Substitutions in a nanobody directed against an actinomycete cupin domain-containing protein

The target was a cupin domain-containing protein from Actinomycetes: MTASTPQPSPDGTGGPDDMVWLTPTMSMRTLGDLGTLSMDYLEIHPGSVRTPVVHDDGEEILYLLNGELEFILGTDTFTLSAGQAVAVPRGTPHGSTNRSGQTVRMLAANSPAFRPEQERAFGQLAPAAPEGTS

The starting nanobody, numbered sequentially along its chain, was: QVQLQESGGGLVQAGGSLRLSCAASGITISDFVLAWYRQTPGKQRERIAIINPEGETHYVDSVKGRFTISRDDAKNTMYLQMNSLIPEDTAVYYCNLNGLRGGKQLNFWGRGTQVTVSS

Predicted complex (target, then binder):
Amino acid sequence: MTASTPQPSPDGTGGPDDMVWLTPTMSMRTLGDLGTLSMDYLEIHPGSVRTPVVHDDGEEILYLLNGELEFILGTDTFTLSAGQAVAVPRGTPHGSTNRSGQTVRMLAANSPAFRPEQERAFGQLAPAAPEGTS
Amino acid sequence: QVQLQESGGGLVQAGGSLRLSCAASGITISDFVLAWYRQTPGKQRERIAIINPEGETHYVDSVKGRFTISRDDAKNTMYLQMNSLIPEDTAVYYCNLNGLRGGKQLNFWGRGTQVTVSS
């Protein structure tokens, strides 16, 4: 038995014993958690929309394992494809939409370790932060 | 100790309705994602309905329009209203409570309740 190995869910709905739901259409499993760093595996089901969130004190790198994902980073919208990565600087709003007909899988590295209960929804107030805004 | 207990299963004729309940003890459901799964012999467990703390829901196509998930956080209970049942809905139904909290993955299951739909 191999621990912390990312594997796709056989039916694309997320594994019931190893995965938890972040949203009704997006599931995850922590592959490793050091407190200051974590690696998480995510499955993003067809039609999933994740409205932008902000990690005020954290940053992350996302790496797409398959498929395509419409990604929002700050004010930019673009397609992230399999084998590509995106870096999300601290305090940068980011969200995604899976417009494909298949489950998209990705890895996320977070520093400090991912704590979704500490995320803040973006869209309540426009950030006026001096850094990172035009 | 966390326990999830399903009730409301049984035998029903095609076209009929059932309401499943899942009562939680040892944990307060209000902060967690809740889901109903079902399993038929020889197949993997399938998530059929899910609801988050904000009330957002999602259903698989085979039950959409016929089944409704709901939560009553004050009673620490979730429900699945099952209408227009067909023999293909025959399965063991499981309730599930899950989430990531403080870096810990929490994933609790009920023991399951049998639903049998006769033609």

All structures and effects on binding were computational predictions, not measurements.

The first mutant combined Gly99Asn, Leu100Tyr and Leu106Arg in CDR3, and its predicted binding was far weaker. In the parent sequence, Leu100 lay against target Met28, Phe114 and Pro116, while Gly99 and Leu106 grazed target Val20. Added polarity may have suited this hydrophobic surface poorly, but the mutant could not be placed reliably.

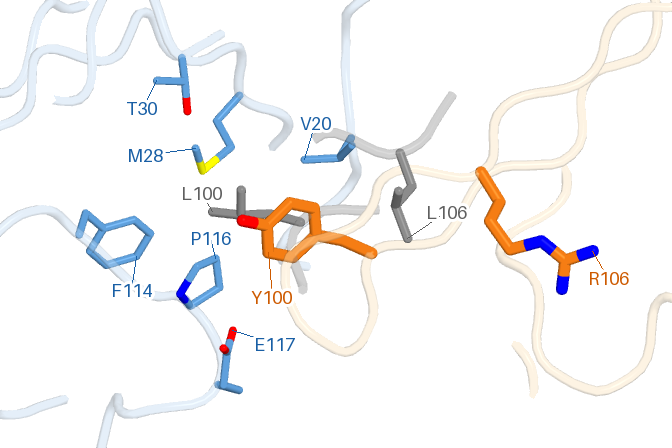
Leu100Tyr and Leu106Arg near target Val20, Met28 and Phe114, with old side chains gray, new ones orange and target residues blue. In every panel, a dashed line is a polar contact in that particular model; the text goes by what most predictions agree on, which may be fewer bonds.

Val33Phe in CDR1, with Asn98Ser and Leu100Tyr in CDR3, greatly underperformed in silico. Val33 and Asn98 had both rested on target Trp21, and Asn98 also hydrogen-bonded to its backbone. No dependable complex emerged to show how the resized side chains fitted.

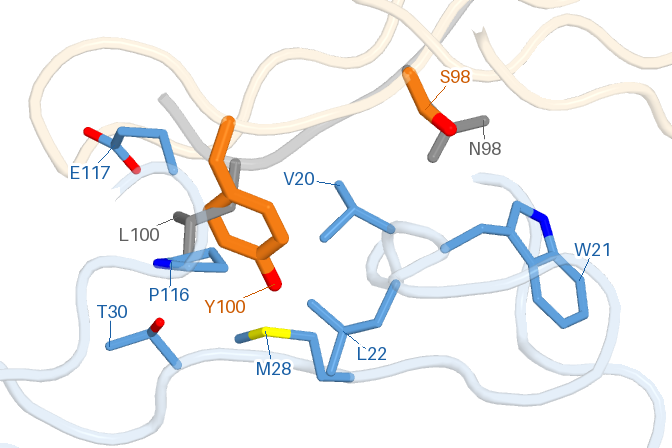
Leu100Tyr and Asn98Ser near target Val20, Trp21 and Met28.

With Ile50Leu in CDR2 and Gly102Glu, Gly103Glu and Gln105Thr in CDR3, predicted binding was much weaker. Ile50 had contacted target Trp21 and Pro24, and Gln105 had hydrogen-bonded to the backbone of target Asp18 and Thr30. The glycines lay near target Glu117, so charge repulsion was plausible, although the binding mode was unresolved.

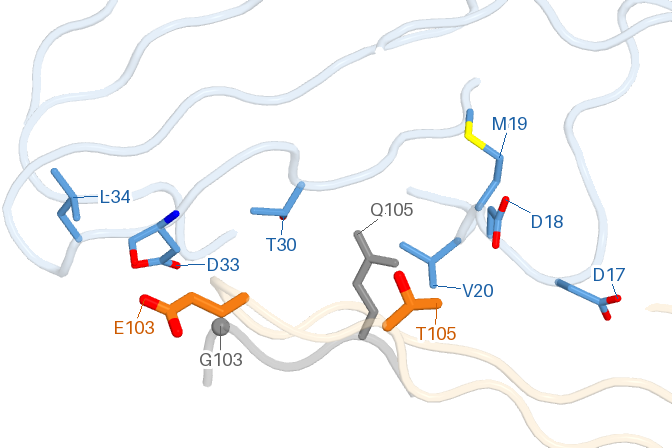
Gln105Thr and Gly103Glu near target Asp18, Thr30 and Asp33.

The mutant carrying Glu56Asp, His58Arg, Gly99Asp and Gly103Gln underperformed badly in silico. In CDR2, Glu56 and His58 had met target Pro24 and Thr25, respectively. Shortening the former or placing a charge beside target Val20 at position 99 may have been costly, but no reliable structure was obtained.

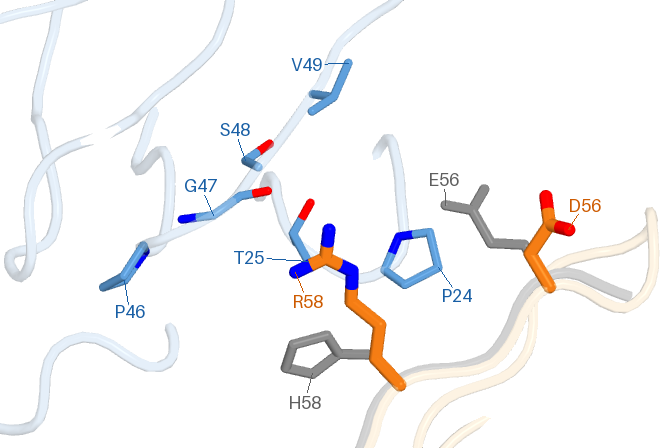
His58Arg and Glu56Asp near target Pro24 and Thr25.

Pairing His58Asp with Leu100Tyr gave far weaker predicted binding. These substitutions altered the residues facing target Thr25 and the hydrophobic patch around target Met28. The complex was too uncertain to assign the loss to either.

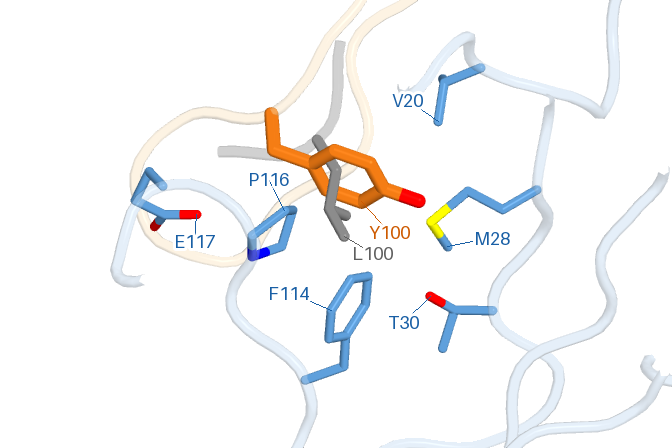
Leu100Tyr near target Met28, Phe114 and Pro116.

Ile50Leu, Asn98Asp, Arg101Asn and Leu106Met together greatly underperformed in silico, with no trustworthy orientation. Arg101 and Leu106 had made only marginal contacts, whereas Ile50 and Asn98 adjoined target Trp21. Aspartate lacks the hydrogen-bond donor of asparagine, which may have compromised the bond to that residue's backbone.

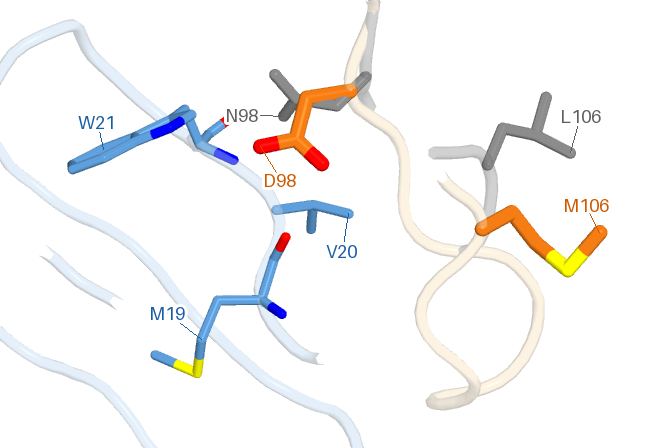
Asn98Asp and Leu106Met near target Met19, Val20 and Trp21.

For Asn52Lys in CDR2 with Asn107Gly in CDR3, predicted binding was much weaker. Asn52 had lain against target Pro24, and Asn107 had brushed target Asp18 and Met19. A long lysine may have crowded the proline, or glycine loosened the loop, but the mutant adopted no clear position. The starting nanobody remained the parent sequence.

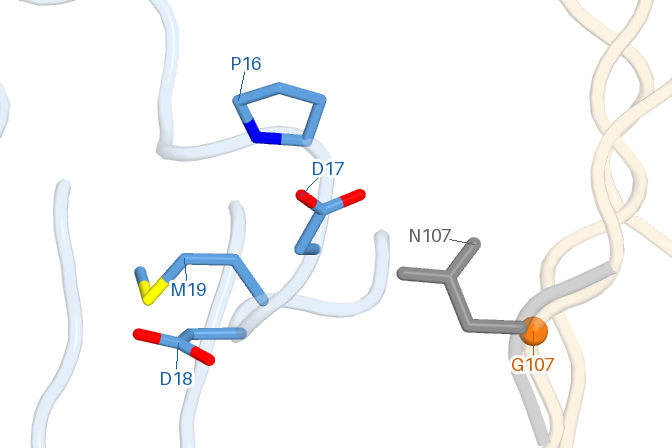
Asn107Gly near target Asp17, Asp18 and Met19.

His58Asn with Gly99Leu outperformed the parent sequence in silico and replaced it. Residue 58 moved its contact from target Thr25 to Pro24, while Leu99 still only grazed target Val20. Elsewhere, Leu100 gained contact with Val20 and Gln105 added a hydrogen bond to target Thr30, although Val33, Asn52 and Glu56 loosened their contacts. Leucine may have helped by stiffening CDR3, but neither substitution was tested alone.

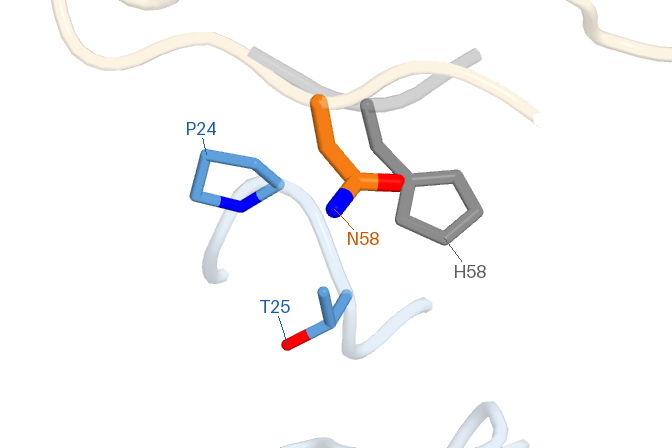
His58Asn near target Pro24 and Thr25.

Val33Phe, Leu100Tyr and Gln105Ala made predicted binding stronger and were carried forward. Whereas Val33 had by then only skimmed target Trp21, the larger Phe33 spanned Trp21, Leu22, Thr23 and Pro24. Tyr100 kept target Val20, Met28 and Pro116, lost Phe114, and hydrogen-bonded to Thr30, which Ala105 no longer engaged. Every earlier Tyr100 mutant had retained Gln105, suggesting that the two side chains competed for Thr30, although those mutants also lacked Leu99.

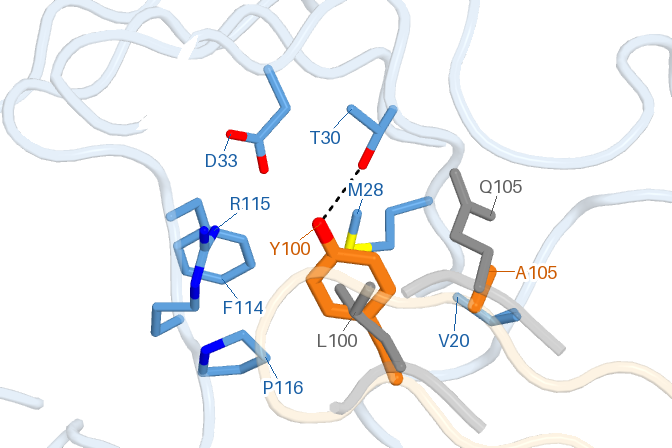
Leu100Tyr and Gln105Ala near target Val20, Met28, Thr30 and Pro116.

A mutant with Ile29Leu, Phe33Val, Asn58Phe and Leu99Gly greatly underperformed in silico and could not be positioned with confidence. Ile29 in CDR1 had made no consistent contact, and Asn58 had lain against target Pro24 and Thr25. The reversions removed the broad ring at position 33 and returned flexibility to position 99, either of which could have contributed.

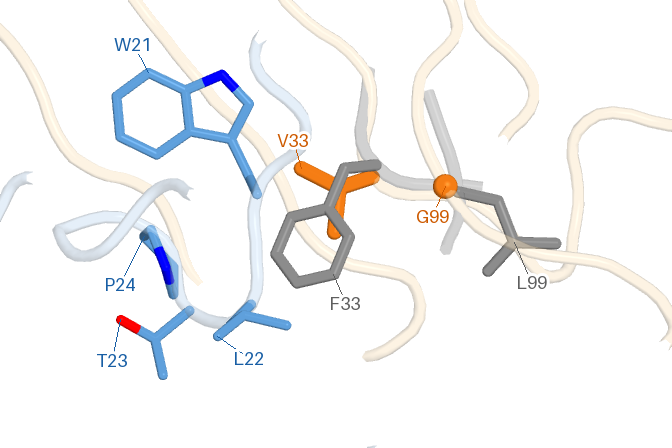
Phe33Val and Leu99Gly, with target Trp21, Leu22, Thr23 and Pro24.

Predicted binding was far weaker after Asn52Asp, Glu56Asp, Asn58Ile and Asn107Gly. The CDR2 substitutions all bordered target Pro24, while Asn107 had been hydrogen-bonding to the backbone of target Met19. Both Gly107 mutants lacked a credible complex, hinting that the asparagine mattered, although both also changed residue 52.

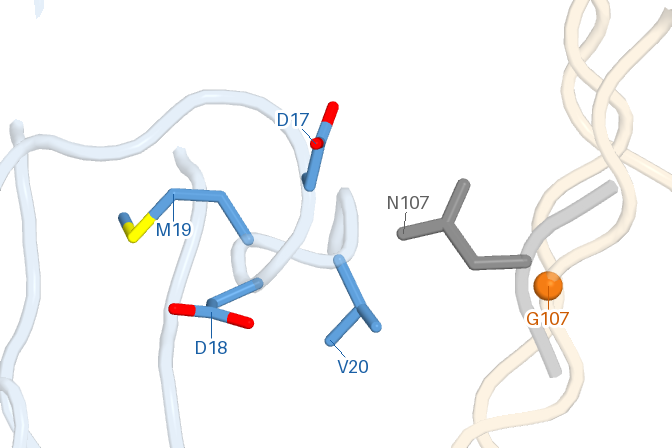
Asn107Gly near target Asp18, Met19 and Val20.

Asn58Asp, Leu99Asn and Leu106Arg underperformed the parent sequence in silico. Asp58 preserved the contacts with target Pro24 and Thr25, and Asn99 stayed at the edge of target Val20, but Arg106 lost touch with the target. Tyr100 exchanged target Met28 and Thr30 for Arg115 and Glu117, and Gly102 lost its backbone hydrogen bond to Glu117. A new bond from Asn98 to the backbone of target Met19 apparently did not compensate. The polar CDR3 replacements may therefore have unsettled the loop.

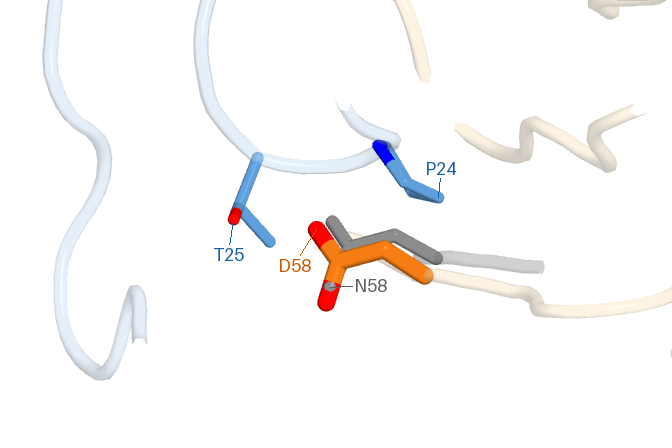
Asn58Asp near target Pro24 and Thr25.

With Asn52Ser, Asn58Asp, Asn98Ser and Leu106Phe, predicted binding was stronger, and this mutant became the parent sequence. Ser52 and Asp58 maintained the contacts around target Pro24. Ser98 no longer packed against target Trp21 but retained the hydrogen bond to its backbone and the contact with Val20. Phe106 remained peripheral, while Asn107 gained contact with Val20. These modest changes did not clearly explain the gain, but they showed that Asp58 and Ser98, both present in earlier underperforming mutants, could be accommodated.

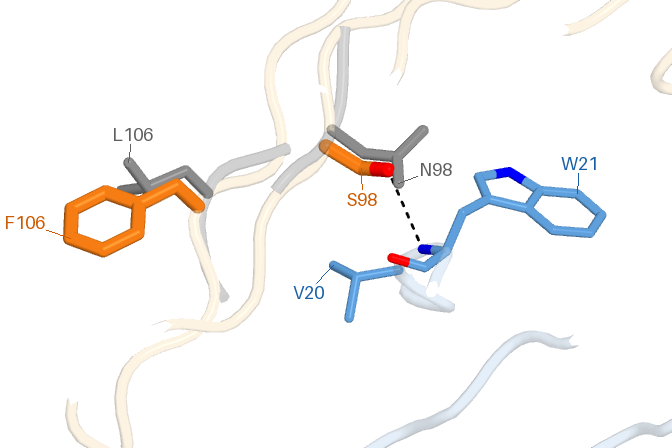
Asn98Ser and Leu106Phe near target Val20 and Trp21.

Tyr100Phe with Arg101Lys left predicted binding essentially unchanged, and the parent sequence was retained. The nanobody shifted, and Phe100, lacking the hydroxyl, lost the hydrogen bond to target Thr30 but picked up Phe114. Lys101 made lighter contact with target Glu117 than arginine had. Extra hydrophobic contact may have offset the polar losses.

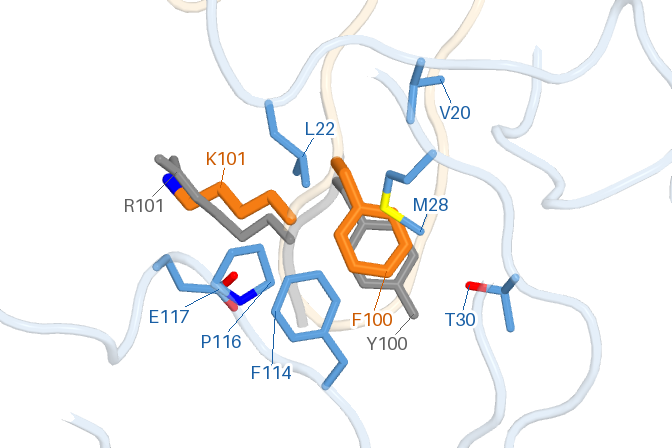
Tyr100Phe and Arg101Lys near target Thr30, Phe114 and Glu117.

Arg101Glu, Gly102Pro and Gly103His greatly underperformed in silico and were not kept. Glu101 lost contact with target Glu117, plausibly through like-charge repulsion. Pro102, which has no amide hydrogen, lay against target Arg115 and Glu117 without the backbone bond that glycine had made. The nanobody shifted, and gains that included hydrogen bonds from His103 to target Arg115 and from framework Trp109 to the backbone of target Asp17 evidently fell short.

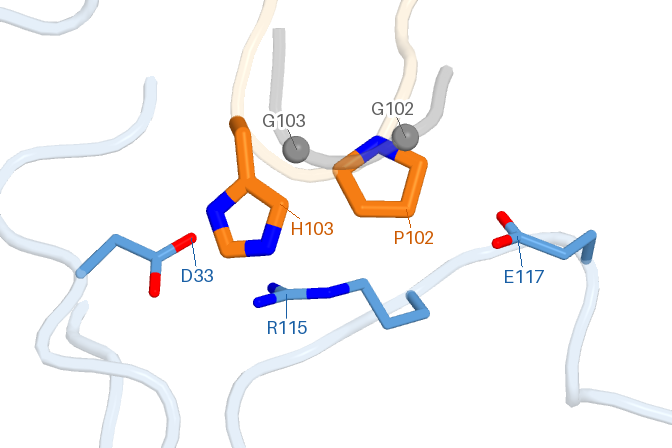
Gly103His and Gly102Pro near target Asp33, Arg115 and Glu117.

The best design carried Val33Phe, Asn52Ser, His58Asp, Asn98Ser, Gly99Leu, Leu100Tyr, Gln105Ala and Leu106Phe. Its interface was modelled with confidence, and its predicted binding was far stronger than that of the starting nanobody: QVQLQESGGGLVQAGGSLRLSCAASGITISDFFLAWYRQTPGKQRERIAIISPEGETDYVDSVKGRFTISRDDAKNTMYLQMNSLIPEDTAVYYCNLSLYRGGKAFNFWGRGTQVTVSS

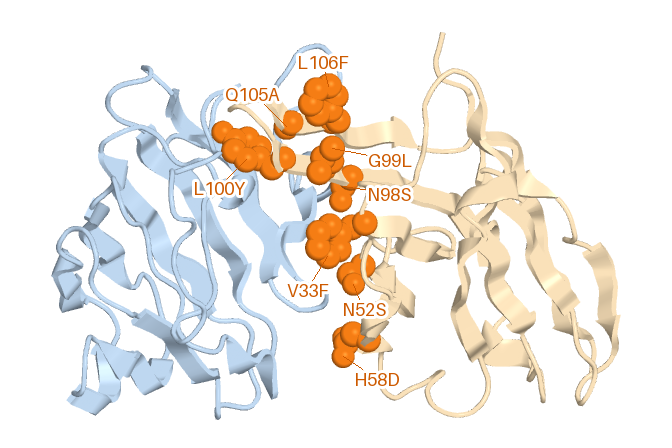
The whole final complex, with the target pale blue, the binder pale orange and side chains differing from the start as orange spheres.

Overall, the predictions favored close coverage of the target segment from Val20 to Thr25. Target Trp21 and Pro24 were met by an aromatic Phe33, an aliphatic Ile50 and framework Arg47, with hydrogen bonds to Trp21 from framework Tyr37 and a small polar residue at 98. Compact polar side chains at binder positions 52 and 58 suited Pro24 and Thr25. Against target Val20, Met28 and Pro116, the predictions favored an aromatic residue at 100, accompanied by a small one at 105 and hydrophobic ones at 99 and 106. At the acidic margins, a basic residue at 101 and Gly102 engaged target Glu117, framework Arg45 formed a salt bridge with target Asp17, and Asn107 bonded to the nearby backbone.

The predictions disfavored mutants with acidic residues at binder positions 101 to 103, proline at 102, polar replacements at 99, arginine at 106, glycine at 107, or Tyr100 alongside Gln105. Because every mutant combined substitutions, these preferences applied to combinations rather than to residues tested singly.